The starting design was a nanobody set against a Gfo/Idh/MocA family protein from Weissella cibaria.

Target sequence: MSLNWGIIGTGTIANEMAASLLAHQQPAMAVTARDQAKLTAFAEQYQIPKTYETVADLFADETIDAVYIATPHNTHFDFIKQALAHHKHVLAEKAITVSNEEYTIVRKLAQDAGLVLLEAMTPVHMPLFKRLRELINQGSLGQIKVINTTFGSHKPYDPKNRFLNLI

Starting nanobody: QVQLQESGGGLVQPGGSLRLSCAASGSISSIRATGWYRQAPGKQREQVATIFRSGRTRYADSVKGRFTISRDNAKNTVYLQMNSLKPEDTAVYYCNALVLDSNNDPYVSWGQGTQVTVSS

Predicted structure:
């Protein structure tokens, strides 16, 4: 499955995502951020063909299938709503929203619209992403909720809400 | 405000066809996408097909090649042509629309649903 990604933000976390996409030979299609100097350098570094001055311009680009939101958390609610309004799947860094009310609104919106909204794992532990993929590939999981409960996790893993279901 | 009304459901034999209609009224220029969903008893609601404002379409794997979504802008109506129907297609079919309100905030408007029953 190939998705055209738009990246919102150029900080440390966004660099990790852009590098991962490039390493999988699927560089992001577009990027936007407030800092224009960082934006140009970021796009060159990760072979991203499009830069936009505003998030609105990136959202209006119909060639973008999914967006990765890596800006301060207080921007997430508005950016998630706008991305969903332009028919884009959303992967947002934690915290996905500032309140439970905001989260409920955007989750219901995504579910009703048939779009995926996922909260990204912290990038400090990118090896955890590889480990989760390995567990899934072993074919012994059956149901990830059961495995998390058995190993002392009180928070079951929900694979339909995780980034791995899209890759 | 966008209001949706489904029609065209009914009883049909396996292998048969039905065409569902989703007529939209109200602030229809604000619709960004219109979709068909279905829910069988005891199951979660699932996406069937979506048509975007641009005309791009998307289908669930279970219906590809059998169902076609289309739009008639003159009638403000989205259609789901369902061919080669199977008993597992039995469900209540709902249309919805992804809509922007006057503040450009998105919301989803749902129809009330129409029953499709595929039985010999």
């Amino acid at each position: 499955m190939s998705l055209n990604w738009g990246i919102i933000g150029t900080g440390t976390i966004a660099n990790e995502m852009a590098a991962s996409l490039l390493a999988h030979q699927q560089p992001a299609m577009a990027v936007t951020a407030r800092d224009q100097a960082k934006l140009t350098a970021f796009a060159e570094q990760y072979q991203i063909p499009k830069t936009y001055e505003t998030v609105a311009d990136l959202f209006a680009d119909e060639t973008i299938d999914a967006v990765y939101i890596a800006t301060p958390h207080n921007t997430h609610f508005d950016f998630i709503k706008q991305a969903l309004a332009h028919h884009k799947h959303v992967l947002a860094e934690k915290a996905i929203t500032v309140s439970n009310e905001e989260y409920t609104i955007v989750r219901k919106l995504a579910q009703d619209a048939g779009l995926v909204l996922l909260e990204a794992m912290t990038p400090v532990h990118m090896p955890l992403f590889k480990r989760l993929r390995e567990l899934i590939n072993q074919g012994s999981l059956g149901q990830i909720k059961v495995i998390n409960t058995t190993f002392g996790s009180h928070k079951p893993y929900d694979p339909k809400n995780r980034f791995l279901n899209l890759i | 405000q966008v209001q949706l009304q489904e029609s065209g459901g009914g009883l049909v034999q396996p292998g048969g066809s039905l065409r569902l209609s989703c007529a939209a009224s109200g602030s229809i220029s604000s619709i960004r996408a219109t979709g068909w969903y279905r829910q069988a008893p005891g199951k979660q609601r699932e996406q069937v097909a979506t048509i975007f404002r641009s005309g791009r379409t998307r289908y669930a794997d279970s219906v590809k090649g059998r169902f076609t979504i289309s739009r008639d802008n003159a009638k403000n109506t989205v259609y789901l042509q369902m061919n080669s129907l199977k008993p597992e297609d039995t469900a209540v079919y709902y249309c919805n629309a992804l809509v922007l309100d006057s503040n450009n905030d998105p919301y989803v408007s749902w129809g009330q649903g129409t029953q499709v029953t595929v039985s010999s």

Numbering is sequential along each chain, not by an antibody scheme. The binder's Ala33 (CDR1) and Phe52 (CDR2) rested on target His87. In CDR3, Leu98, Pro106 and Val108 covered a helical patch around target Ala85, Leu109 and Ala113, while Asp105 formed a salt bridge with target Lys81. Binder Tyr37 and Asn96 hydrogen-bonded to the target backbone around Asp112, and framework Trp110 leaned on that aspartate.

All structures and outcomes here were computed, with each model judged at its interface, and none was measured. Each round was compared with the baseline, the best design up to that point.

## Round 1: position 58

The first substitution was arginine 58 to asparagine, in CDR2, where the arginine grazed target His89, Gly114 and Leu115. Predicted affinity was essentially unchanged, and the baseline stayed. Asn58 found no steady partner, and binder Pro106 lost touch with target Lys81. The arginine apparently contributed little in this pose.

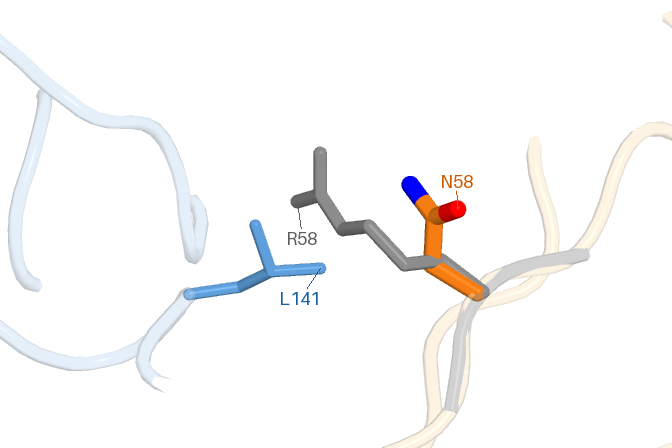
Arginine 58 to asparagine near target Leu141, with the old side chain gray, the new one orange and the target blue. The close-ups each come from a single predicted structure, whose polar contacts are dashed; the discussion ignores those that don't recur across predictions.

## Round 2: position 106

Next came proline 106 to aspartate. This CDR3 proline lay against target Lys81, Ala85 and Leu109. The result was a large predicted loss, with no reliable pose for the variant. A charge probably suited this mostly nonpolar patch poorly, and the loop may have missed proline's rigidity.

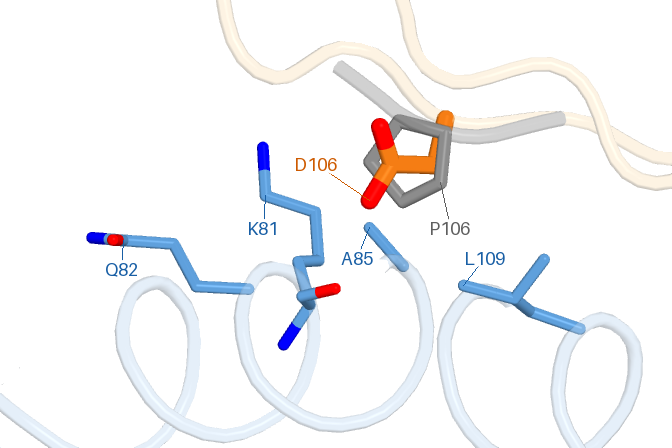
Proline 106 to aspartate, with target Lys81, Ala85 and Leu109.

## Round 3: positions 32 and 98

Arginine 32 to lysine was paired with leucine 98 to isoleucine. The CDR1 arginine brushed target Ala85 and His86, and the leucine sat on Ala85 and His87. Predicted affinity held level, so neither was kept. Lys32 made the same light contacts and Ile98 additionally reached target Ala113, while binder Pro106 left target Lys81. Both substitutions preserved side-chain character, which likely explained the tolerance.

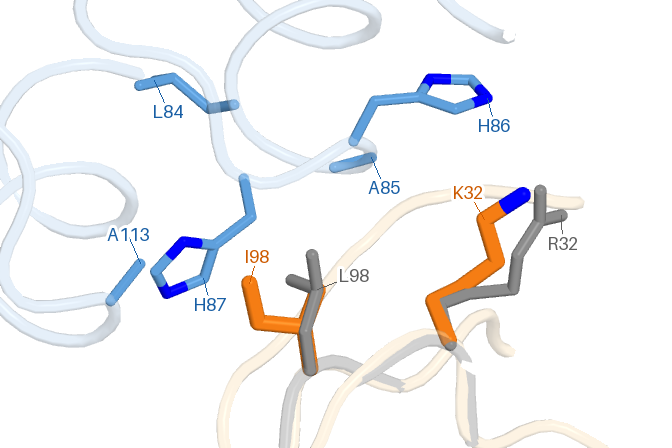
Arginine 32 to lysine and leucine 98 to isoleucine, with target Ala85, His86, His87 and Ala113.

## Round 4: position 96

Asparagine 96 to tyrosine replaced a CDR3 residue that hydrogen-bonded to the backbone of target Asp112. This was expected to reduce affinity. The variant could not be placed confidently, but a bulky ring plausibly did not fit where a short amide had reached the backbone.

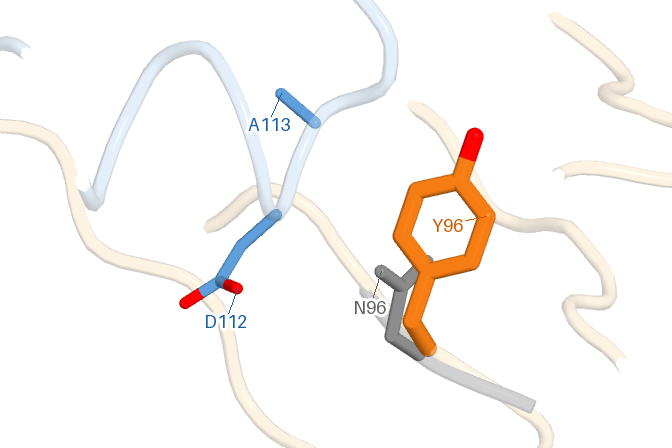
Asparagine 96 to tyrosine, with target Asp112 and Ala113.

## Round 5: positions 98 and 106

This round combined leucine 98 to proline with proline 106 to glutamate, at residues that together covered target Lys81, Ala85, His87 and Leu109. A large predicted loss followed, and the pose was uncertain. The acid at 106 echoed round 2, though a new proline could also have distorted CDR3.

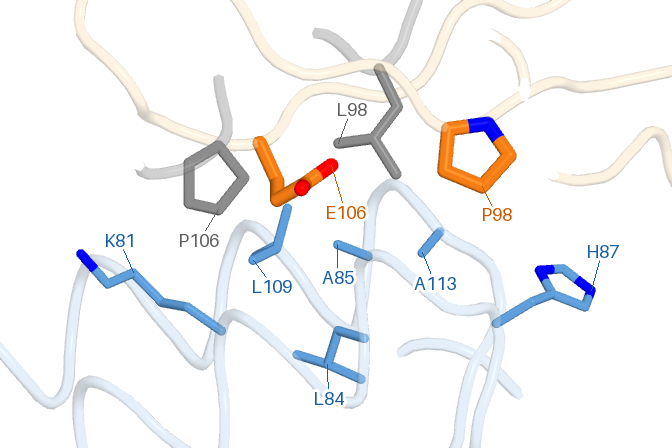
Leucine 98 to proline and proline 106 to glutamate, with target Lys81, Ala85, His87 and Leu109.

## Round 6: positions 56 and 108

Arginine 56 to serine accompanied valine 108 to isoleucine. The CDR2 arginine skimmed target Glu62, and the valine rested on Asp112 and Ala113. The pair was expected to reduce affinity and gave no dependable pose. Removing a positive charge near an acid, or crowding the helix, could have been responsible.

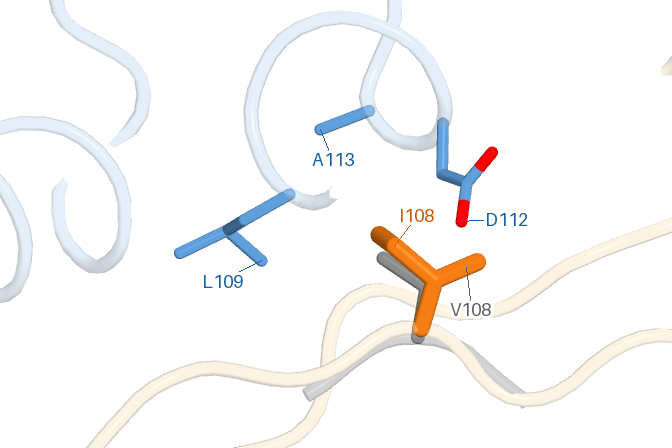
Valine 108 to isoleucine, with target Leu109, Asp112 and Ala113.

## Round 7: positions 32 and 98

The substitutions were arginine 32 to serine, beside target Ala85 and His86, and leucine 98 to phenylalanine, over Ala85 and His87. They brought a predicted loss, without a trustworthy pose. The ring may have been too large, but its effect could not be separated from the serine's.

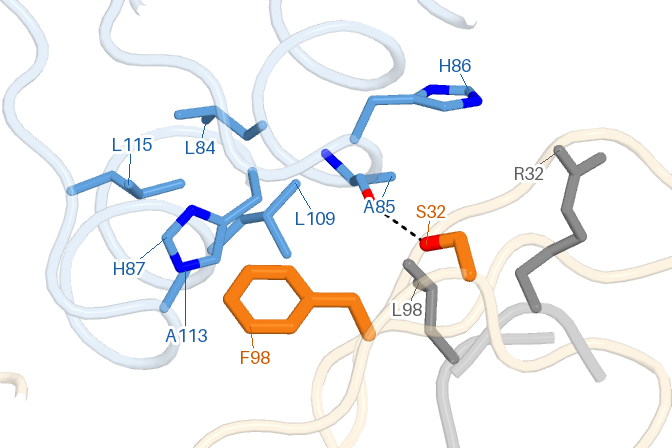
Arginine 32 to serine and leucine 98 to phenylalanine, with target Ala85, His86 and His87.

## Round 8: positions 53 and 54

In CDR2, arginine 53 to lysine came with serine 54 to glycine. The arginine had no stable target contact, and the serine only grazed target Glu62. Together they were expected to enhance affinity, and both entered the baseline. Contacts at these positions stayed the same and did not explain the gain; glycine may have let the turn settle more easily.

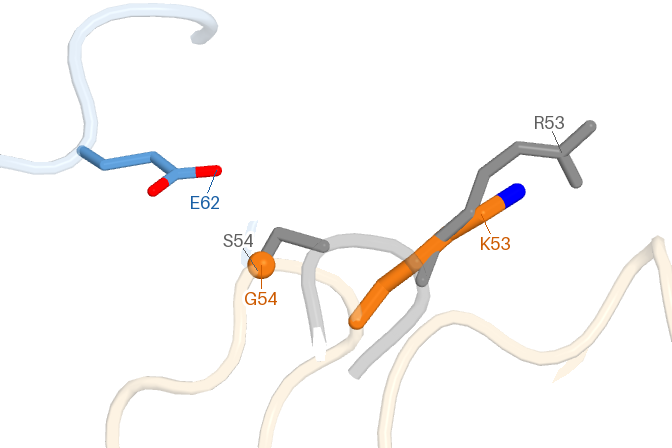
Arginine 53 to lysine and serine 54 to glycine, with target Glu62.

## Round 9: positions 32 and 58

Arginine 32 to proline was tried with arginine 58 to leucine. In the new baseline, Arg32 lay against target His87 and hydrogen-bonded to it through its own backbone, while Arg58 brushed target His89. The outcome was a predicted loss. The binder shifted: Pro32 settled on target Ala85 and His86, and Leu58 had no steady contact. CDR2 gained contacts, but binder Tyr37 lost its bond to target Asp112 and Pro106 left target Ala85, perhaps the costlier side of the exchange.

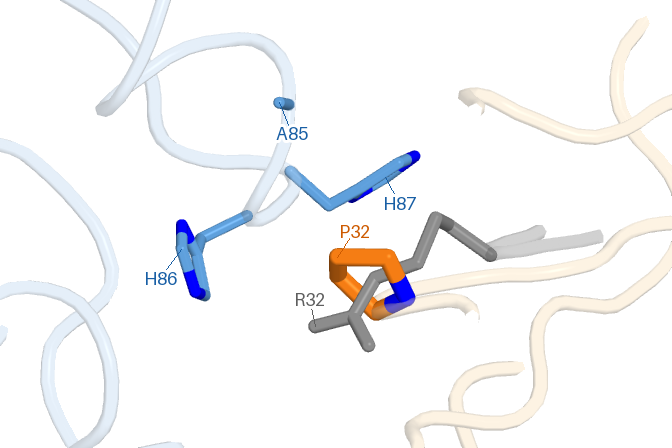
Arginine 32 to proline, with target Ala85, His86 and His87.

## Round 10: position 52

Phenylalanine 52 to leucine altered the CDR2 ring resting on target His87. This gave a large predicted gain and became the baseline. Leu52 touched both His87 and Glu62 of the target. Binder Thr50 now met His87, the Gly54 backbone bonded to Glu62, and Arg56 bonded to the target's Thr63 backbone, although Leu98 left target Ala113. The smaller side chain probably let the whole loop sit closer.

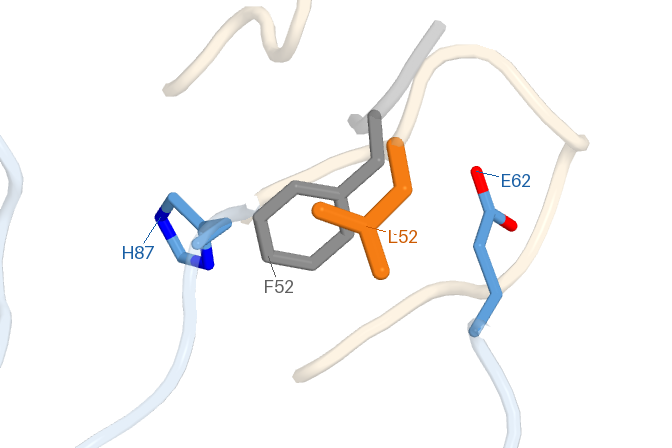
Phenylalanine 52 to leucine, with target Glu62 and His87.

## Round 11: position 54

Glycine 54 to serine restored the original residue where the backbone now bonded to target Glu62. No clear change in affinity was predicted, and glycine stayed. Ser54 also hydrogen-bonded to Glu62, perhaps offsetting lost contacts between binder Leu52 and Glu62 and between Arg56 and target Thr63. Glycine was therefore not essential in this setting.

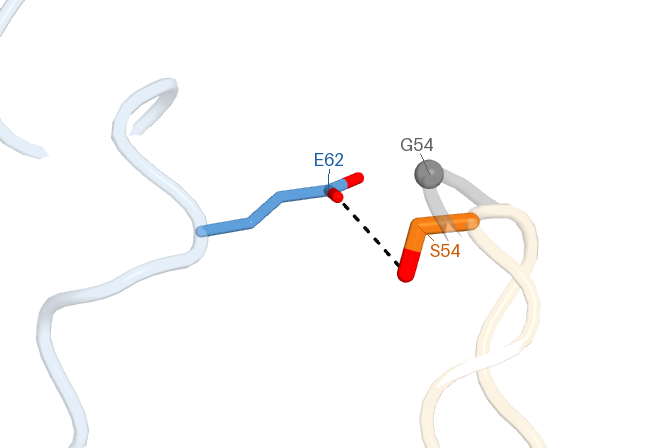
Glycine 54 to serine, with target Glu62.

## Round 12: positions 56 and 108

Arginine 56 to lysine was combined with valine 108 to asparagine. The arginine bonded to the backbone of target Glu62 and Thr63 and paired with Asp65; the valine covered target Asp112 and Ala113. Affinity was expected to fall. Lys56 kept Glu62 and Asp65 but lost Thr63, and binder Arg58 lost its salt bridge to Asp65. Asn108 kept the valine's contacts and added a bond to the target's Leu109 backbone. Lysine's more limited hydrogen bonding or the new polarity at 108 could explain the loss.

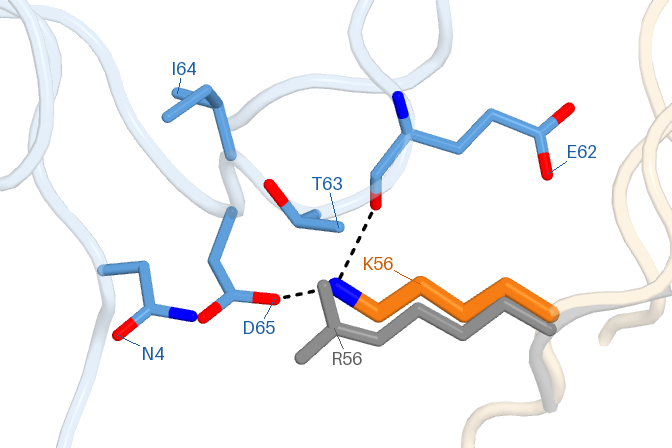
Arginine 56 to lysine, with target Glu62, Thr63 and Asp65.

## Round 13: position 98

Leucine 98 to asparagine changed the residue covering target Ala85 and His87. The predicted loss was large. Asn98 only skimmed the patch, and binder contacts from Asp105 to Lys81, Val108 to Ala113 and Arg56 to the Thr63 backbone disappeared. Read alongside round 3, this suggested that the position needed an aliphatic side chain.

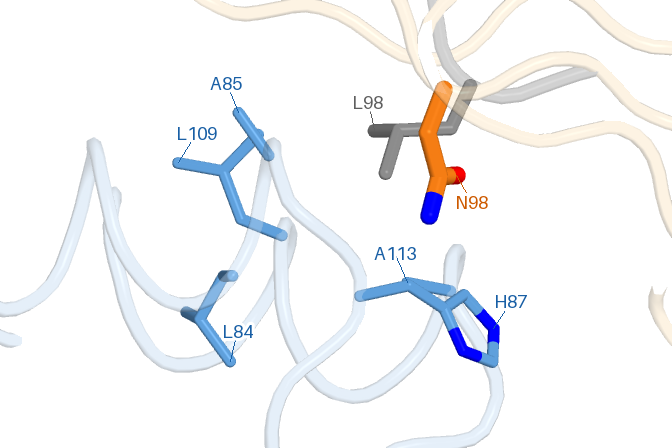
Leucine 98 to asparagine, with target Leu84, Ala85, His87 and Ala113.

## Round 14: position 50

Threonine 50 to aspartate replaced a CDR2 residue lying against target His87. It was expected to reduce affinity. Asp50 hydrogen-bonded to the histidine, but binder Leu52 left target Glu62 and Arg56 left target Thr63. The new bond apparently did not repay the looser fit and the cost of stripping water from a charge.

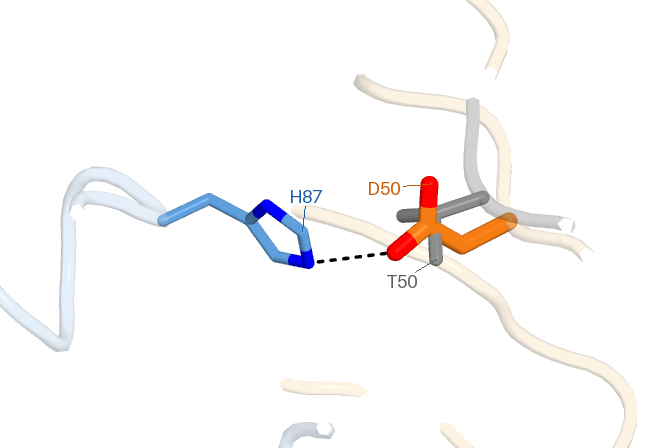
Threonine 50 to aspartate, with target His87.

## Round 15: positions 55 and 96

Glycine 55 to aspartate, at a CDR2 residue grazing target Glu62, came with asparagine 96 to arginine, at the bond to the target's Asp112 backbone. A large loss was predicted, and no convincing pose emerged. Repulsion from Glu62 and excess bulk at 96, as in round 4, were both plausible causes.

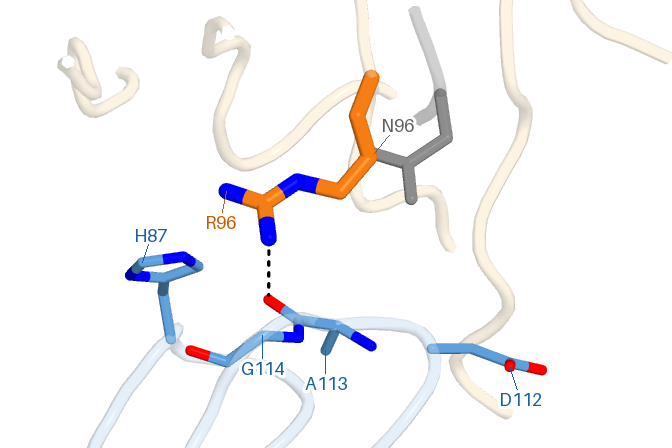
Asparagine 96 to arginine, with target Asp112, Ala113 and Gly114.

## Round 16: positions 52 and 54

Leucine 52 to phenylalanine was joined by glycine 54 to arginine. Both old residues contacted target Glu62, and the leucine also touched His87. The pair was expected to reduce affinity greatly. Phe52 kept only His87, and Arg54 lay against Glu62 without a salt bridge. Binder Thr50 left His87 and Arg56 left target Thr63. This largely undid round 10, pointing to the ring, though the arginine may have contributed.

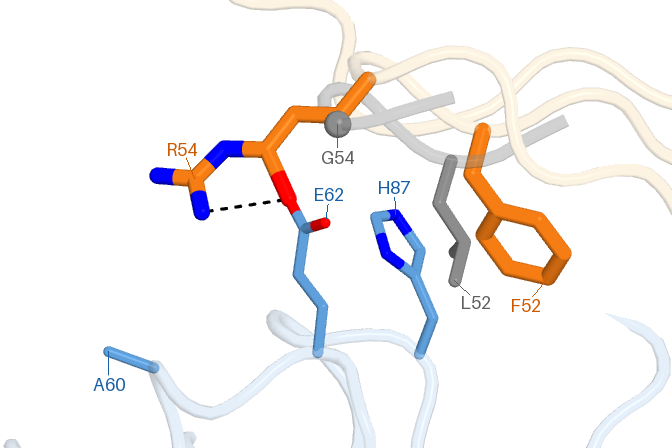
Leucine 52 to phenylalanine and glycine 54 to arginine, with target Glu62 and His87.

## Round 17: position 106

Proline 106 to methionine revisited the contact with target Lys81, Ala85 and Leu109. It produced a large predicted loss. Met106 kept Ala85 and Leu109 and traded Lys81 for Leu84, but the binder's Asp105 salt bridge disappeared, as did backbone bonds to target Gly114 and Thr63. Since a nonpolar replacement fared poorly like the acids, proline's compact, rigid shape probably mattered.

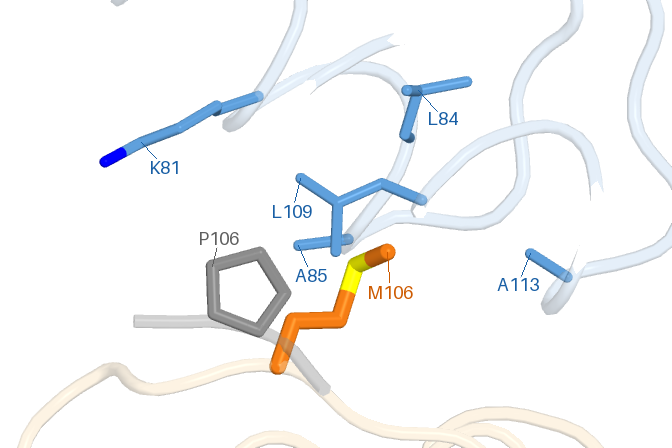
Proline 106 to methionine, with target Lys81, Leu84, Ala85 and Leu109.

## Round 18: positions 52 and 102

Leucine 52 to phenylalanine, at the contact with target Glu62 and His87, was paired with serine 102 to arginine, at a CDR3 position with no steady partner. The predicted loss was large. Phe52 gave up Glu62, binder Arg56 lost its bond to target Thr63, and Arg102 made no lasting contact. Given round 10, the phenylalanine was the likelier cause.

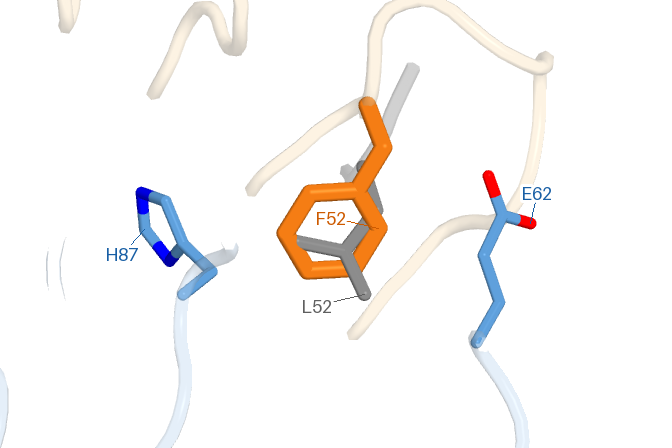
Leucine 52 to phenylalanine, with target Glu62 and His87.

## What the predictions favored

The best design came from round 10 and carried phenylalanine 52 to leucine, arginine 53 to lysine and serine 54 to glycine. It showed a large predicted gain over the start, with a moderately confident interface.

Final nanobody: QVQLQESGGGLVQPGGSLRLSCAASGSISSIRATGWYRQAPGKQREQVATILKGGRTRYADSVKGRFTISRDNAKNTVYLQMNSLKPEDTAVYYCNALVLDSNNDPYVSWGQGTQVTVSS

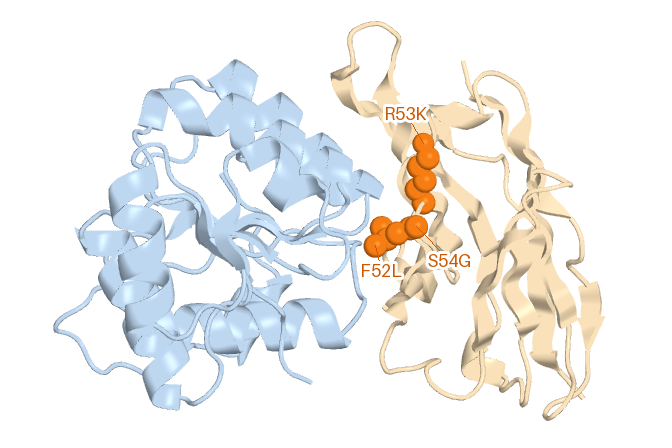
The final complex, with the target pale blue, the binder pale orange and the side chains that differ from the start as orange spheres.

Around target His87 and the loop from Glu62 to Asp65, the predictions favored a closely seated CDR2: leucine at 52, threonine at 50 and a small residue at 54. Binder Arg56 and Arg58 both paired with target Asp65, although neither was substituted alone in this final pose.

On the target's helices, they favored an aliphatic residue at binder position 98, proline at 106 and a short amide at 96, supported by Tyr37, Asp105, Val108 and Trp110. They argued against a ring at 52, an acid at 50, a polar residue at 98, bulk at 96, and acidic or long flexible replacements for Pro106. A new hydrogen bond was generally not worth disturbing that close fit.